The target was a DUF3244 domain-containing protein.

Target sequence: MNRLGKLLALSALGSISLGTTLEAQNVDPVGVYGITINAEFDGQVMQLFGTMTIENSDNGLTGSVDTDMGVTSVSNIVVEGAEMKFNVDAEGMVVAFQVVFEDDGFSGQFDLSGLGGGTISGTKR

Starting nanobody sequence: QLQLVESGGGLVQAGGSMRLSCAASRNIDKYVVGWHRQAPGKQRELVAKIFYALKFYADSVKGRFTISRDNTKNTVYLQMNSLKVEDTAVYYCAAKDARRVDDYWGQGTQVTVSS

Here is the predicted structure of the unmutated complex.
């Protein structure tokens, strides 16, 4: 039994899961979440705790983030499946977040344009 | 290039307050601007820094010091409250372009906290 025959058999089992392309049920992100942000910024590590609120409005989803650094708005909220993307305007610096929902919470990451980045997690209250 | 000028230092009694200013020769919106201090016989340490809305404070000053910026004046401030004798140092303003490694430093201002 040669190794080439075993490799060909294994490659034949590498089918693509088609089930992931068939479901488009978006999660409902509306709610109030306790959040933790772990960030690295210019060589400094910091952790922020706060509250993220996501609401419906006439013009789509809106939100806010309230931490020790103040209250900021959340914009450009886009939900696709279990994924949510959104922007936070940090006084002229737009920070893009990408999170994935699981159960009553979410987790994900952000990038600070090469100055650092970090993670965010949220638990629905 | 970018020039930084600190002001507002001096003598203050413990428990008092003081505000330092760092005036920049041009717009600093895209700079990480920070305050550092060096006490006699010690190494220079980061006190606080600001980049847009992002603010960092050393543990030793958290809750007592506040960093802020006024971009219309190209100025960064350090409000120092509840001052302690161990806050005595030369305070330096530093700025770095977020995309580059080069730093710009001011000449420093002396802060002396007496008991």

All structures and outcomes below are computed predictions, and none was tested by experiment.

## Trial 1: K49R+A53N+F56H

Status of K49R+A53N+F56H: predicted affinity diminished sharply versus the parent, here the starting design. In the binder's CDR2, K49 had formed a salt bridge and a backbone hydrogen bond with target D42, A53 had touched target A90 and E91, and F56 had rested on target Q44. The variant could not be placed reliably, and no single substitution could be blamed.

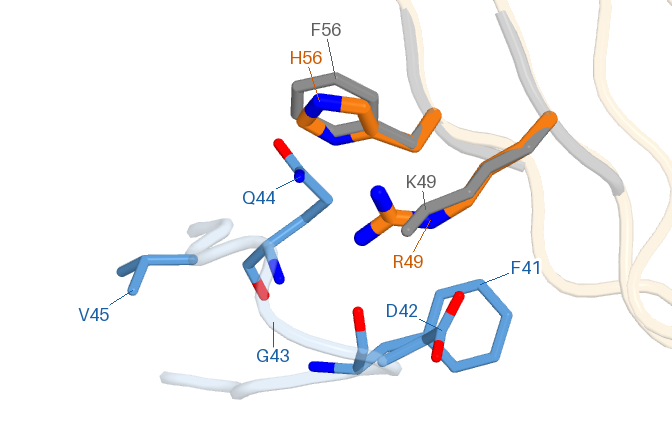
K49R and F56H on the parent's pose near target F41, D42 and Q44, with old side chains gray, new ones orange and target residues blue. Throughout, dashed lines are the polar contacts of just the one model drawn; a bond that most other predictions lack is treated as absent in the text.

## Trial 2: F56N

Predicted binding by the F56N variant trailed far behind the parent's. A small polar amide replaced the ring lying against target Q44, and no dependable binding geometry emerged, suggesting that asparagine suited this spot poorly.

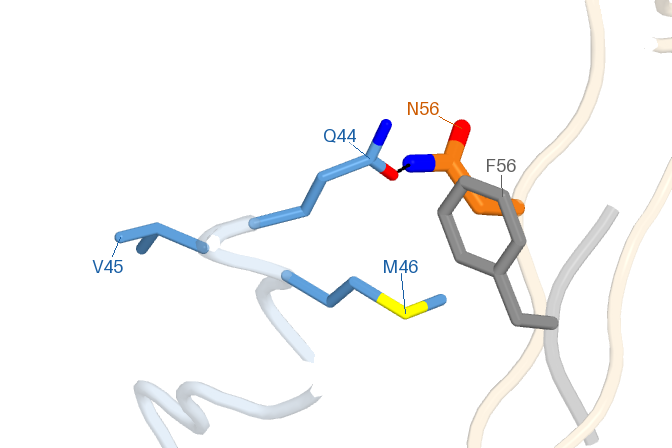
F56N near target Q44, V45 and M46.

## Trial 3: V101T

When V101T went into the binder, predicted affinity held. Neither side chain at this CDR3 position steadily touched the target, which probably made the added hydroxyl harmless. The parent was kept.

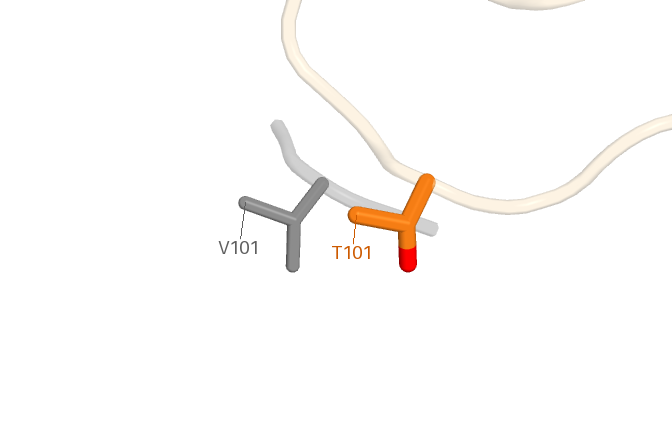
V101T, with no target residue nearby.

## Trial 4: Y52E

Status of Y52E: modelled affinity diminished versus the parent. The CDR2 tyrosine had covered target G92 and M93, whereas the variant's placement was uncertain. Glutamate may have cost nonpolar packing while bringing a like charge near target E91.

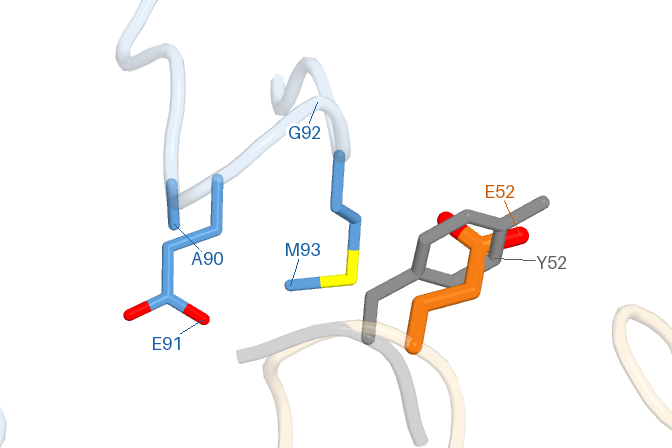
Y52E near target E91, G92 and M93.

## Trial 5: L54K

Computed binding by the L54K variant fell far short of the parent's. This CDR2 leucine had nestled among target F41, M69, M93 and L112, and lysine yielded no trustworthy complex. Burying a charge in that hydrophobic patch was the likely penalty.

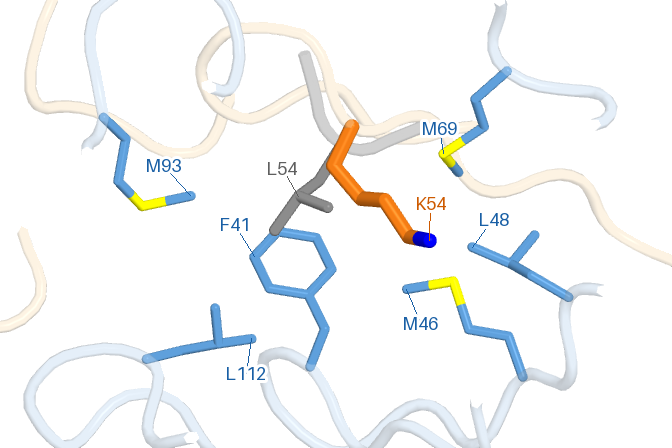
L54K on the parent's pose, near target F41, M69, M93 and L112.

## Trial 6: V32W

With V32W in the binder, predicted affinity fell steeply. The compact CDR1 valine had leaned on target F41. The variant had no reliable pose, perhaps because the indole was too large for the space.

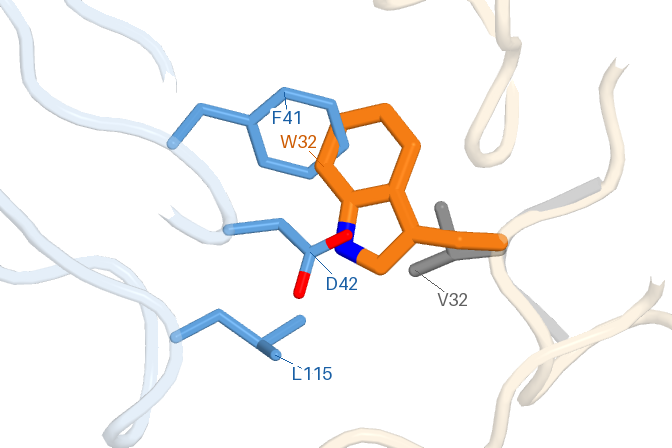
V32W on the parent's pose, near target F41, D42 and L115.

## Trial 7: D29R+V32I+D103Y

Status of D29R+V32I+D103Y: predicted affinity improved over the parent. Neither aspartate had made a steady contact, but R29 in CDR1 now grazed target E91 and G92, and Y103 in CDR3 hydrogen-bonded to target D42. Binder residue 32 moved its packing from target F41 to D42. Removing negative charges near an acidic surface may also have helped, though no substitution was isolated. This variant became the parent.

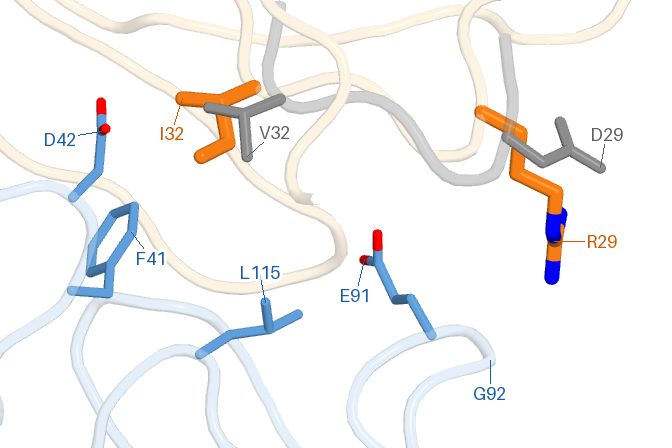
V32I and D29R near target F41, D42, E91 and G92.

## Trial 8: R100E

Predicted binding by the R100E variant resembled that of the parent, which was kept. This CDR3 position had no lasting target contact with either charge, suggesting that acidic residues were tolerable away from the interface.

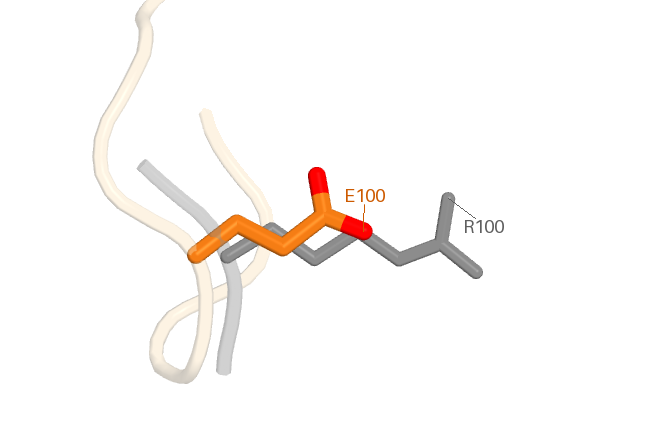
R100E, with no target residue nearby.

## Trial 9: K30D+F56N+D102P

When K30D+F56N+D102P was introduced, expected affinity dropped sharply. Binder positions 30 and 102 stayed off the target, N56 still met target Q44, and binder L54 exchanged target M93 for M46. F56N had been damaging alone and was a plausible cause, although the charge reversal or the proline could have contributed.

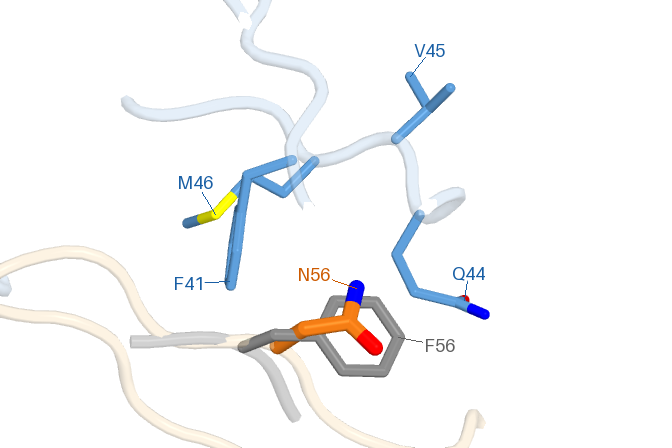
F56N near target F41, Q44 and M46.

## Trial 10: F51I+K55N+Y103L

Status of F51I+K55N+Y103L: computed affinity diminished greatly, leaving no credible pose. In CDR2, F51 had packed against target F41, M93 and L115, while K55 had only brushed target M46 and M69. Leucine could not supply the hydrogen bond from binder Y103 to target D42. Losing that bond or the F51 ring may have mattered.

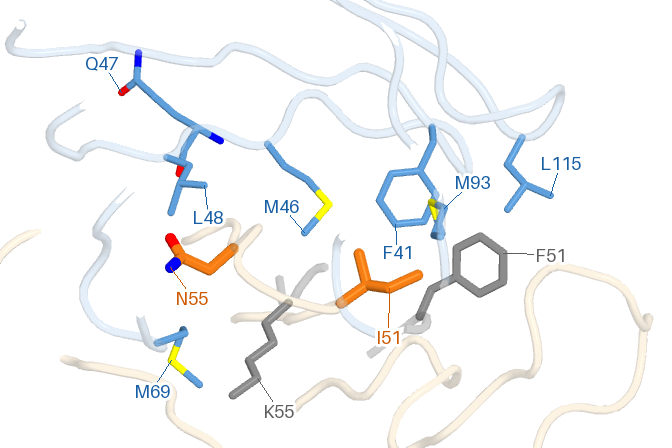
F51I and K55N near target F41, M46, M69 and M93.

## Trial 11: I32T+Y52A+A98T

Modelled binding by the I32T+Y52A+A98T variant trailed the parent's by a wide margin, and its orientation was unresolved. Binder I32 had contacted target D42, Y52 had covered target G92 and M93, and A98 had met target L115. Removing a ring and adding polar groups probably disrupted packing, but the effects could not be separated.

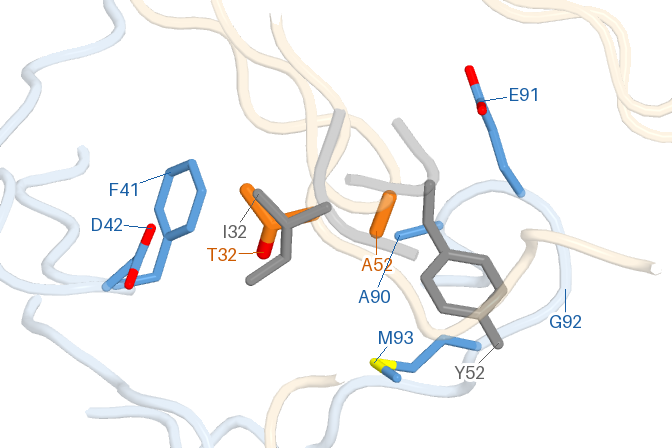
Y52A and I32T near target D42, G92 and M93.

## Trial 12: F56L

With F56L in the binder, predicted affinity fell. Leucine kept the contact with target Q44 and also reached target F41, so the contacts alone did not explain the loss.

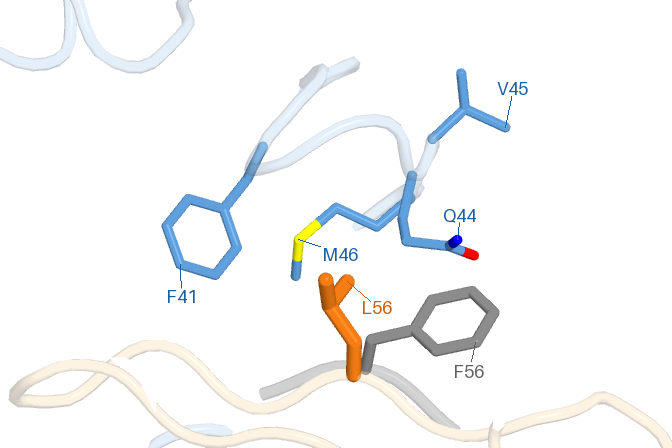
F56L near target F41, Q44 and M46.

## Trial 13: R29Y+I32W+F51V

Status of R29Y+I32W+F51V: predicted affinity diminished severely, and the complex was poorly defined. The binder gave up a positive charge near target E91, gained bulk beside target D42 and lost its ring against target F41, M93 and L115. Tryptophan at position 32 had already fared poorly alone, but any of these changes could have contributed.

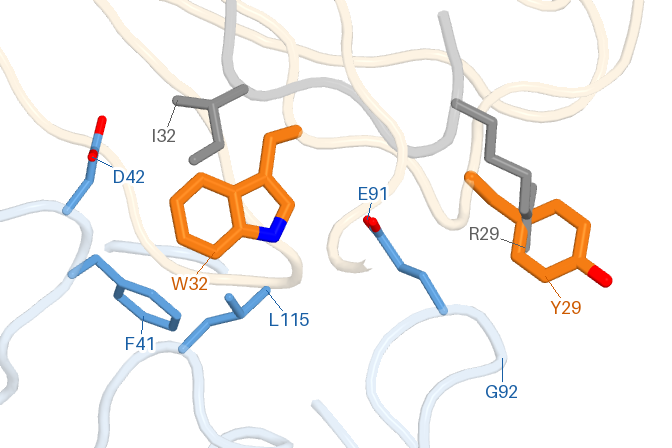
I32W and R29Y near target F41, D42 and E91.

## Trial 14: A53Y

Computed binding by the A53Y variant trailed that of the parent. Tyrosine kept this CDR2 position against target A90 and E91, and framework R69 gained a salt bridge to that glutamate. However, binder Y52 lost target G92 and binder L54 lost target M93, suggesting that the larger ring unsettled its neighbors.

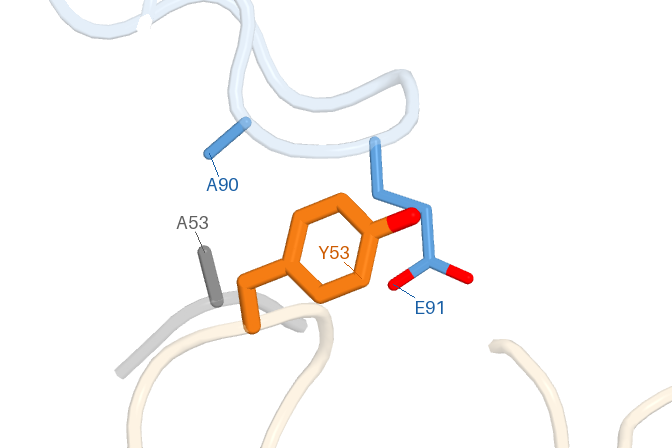
A53Y near target A90 and E91.

## Trial 15: K96H

When K96H went into CDR3, modelled affinity held. A hydrogen bond replaced the salt bridge to target D42, and binder F51 lost contact with target M93. A polar partner seemed sufficient here, and the parent was kept.

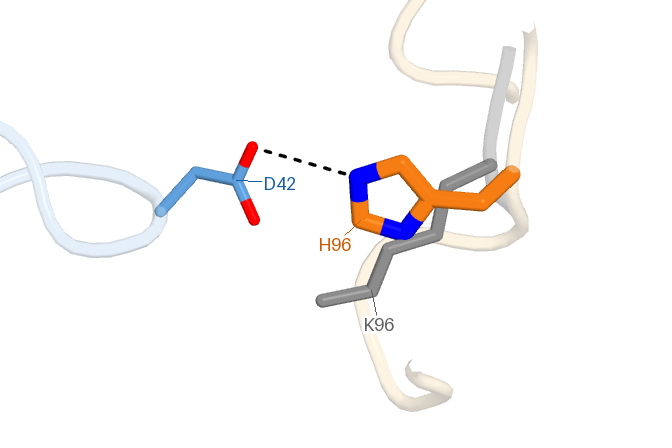
K96H beside target D42.

## Trial 16: F51Y+Y52L+L54D

Status of F51Y+Y52L+L54D: expected affinity diminished sharply, with no reliable placement. These CDR2 positions had all packed around target M93. As with lysine earlier, a charge at position 54 probably suited the hydrophobic patch poorly, although aspartate was not tried alone.

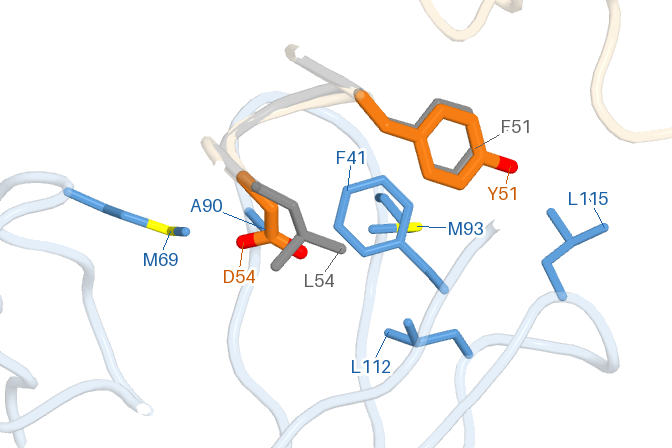
F51Y and L54D on the parent's pose, near target F41, M69 and M93.

## Trial 17: K55F

Predicted binding by the K55F variant lagged behind the parent's. The CDR2 lysine had only skimmed target M46 and M69, whereas phenylalanine packed against M69. That closer contact did not explain the decline, but losing a positive charge near an acidic surface might have.

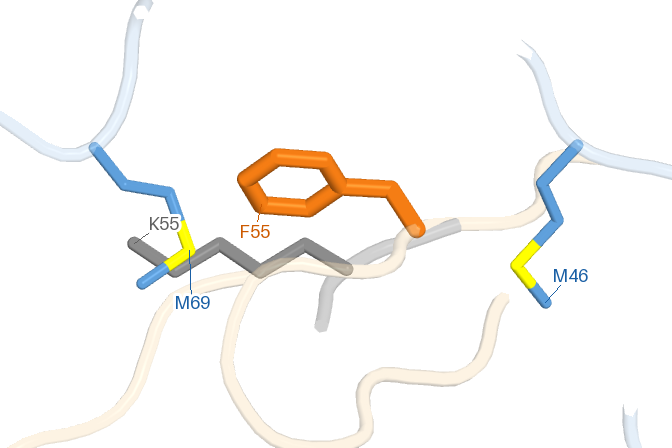
K55F near target M46 and M69.

## Trial 18: F56A

With F56A in the binder, predicted affinity rose greatly, and the variant became the parent. The pose shifted, moving position 56 from target Q44 to M46, which binder K49 and F51 now also reached. Binder Y52 traded target G92 for A90, while binder A53 left target A90 and E91. Since asparagine and leucine had both hurt, a side chain as small as alanine may have been needed to let CDR2 settle this way.

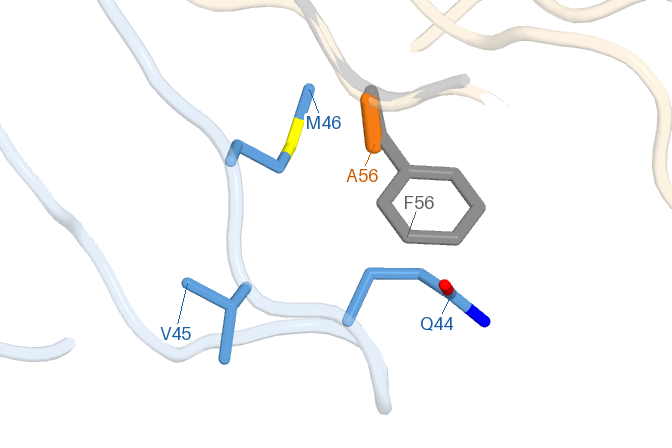
F56A near target Q44, V45 and M46, with the old binder laid onto the new pose.

## Trial 19: I28V+I32V+Y52F

Status of I28V+I32V+Y52F: predicted affinity was retained, and the parent was kept. Binder position 28 stayed off the target, V32 kept target F41 but lost D42, and binder A98 gained target F41. F52 matched the tyrosine's contacts with target A90, E91 and M93, suggesting that the hydroxyl was dispensable.

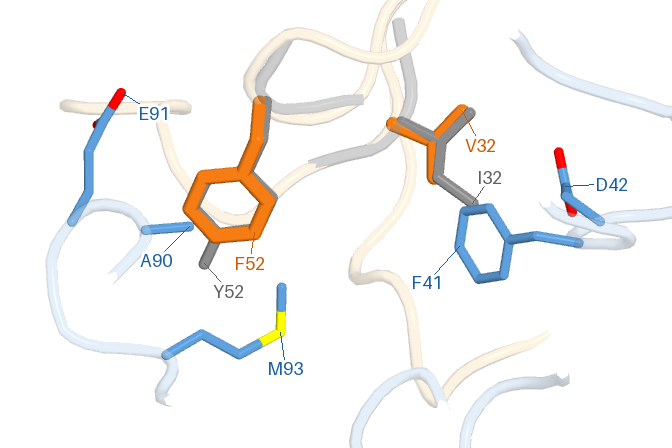
Y52F and I32V near target F41, D42, A90 and M93.

## The final design

The best design carried D29R+V32I+F56A+D103Y and was predicted to bind far better than the starting nanobody.

Final sequence: QLQLVESGGGLVQAGGSMRLSCAASRNIRKYIVGWHRQAPGKQRELVAKIFYALKAYADSVKGRFTISRDNTKNTVYLQMNSLKVEDTAVYYCAAKDARRVDYYWGQGTQVTVSS

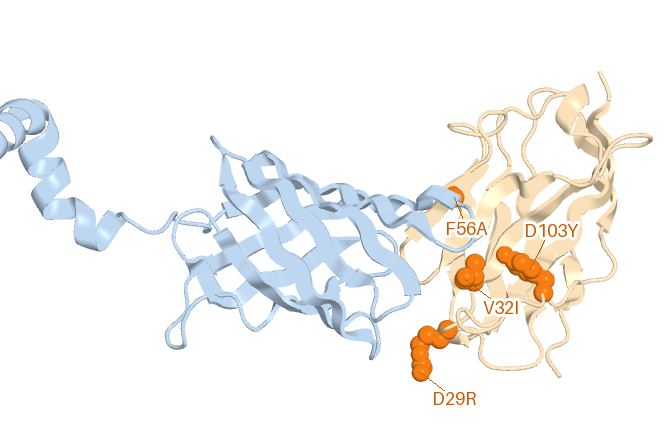
The final complex, with the target pale blue, the binder pale orange and the substituted side chains as orange spheres.

## What this target wants from a binder

The predictions favored an interface led by CDR2, with hydrophobic side chains on the target's methionine-rich surface. In the final model, binder F51 lay against target F41, M46 and L115, and binder Y52 against target A90, E91 and M93, where phenylalanine also appeared acceptable. Binder L54 had moved to target A39, M46 and Q47. Position 56, on target M46, did best as alanine.

Around this core, the models favored basic or hydrogen-bonding partners for the target's acids. Binder K49, K96 and Y103 engaged target D42, with histidine tolerated at 96. Binder K55 formed a salt bridge with target D68 and a backbone hydrogen bond with target Q47, while binder R29 and N71 met target E91. Position 32 suited isoleucine or valine beside target F41.

The predictions disfavored a charge at binder position 54, glutamate at 52, bulky rings at 32 and 53, phenylalanine at 55, and asparagine or leucine at 56, although all of these were tried before the pose shifted.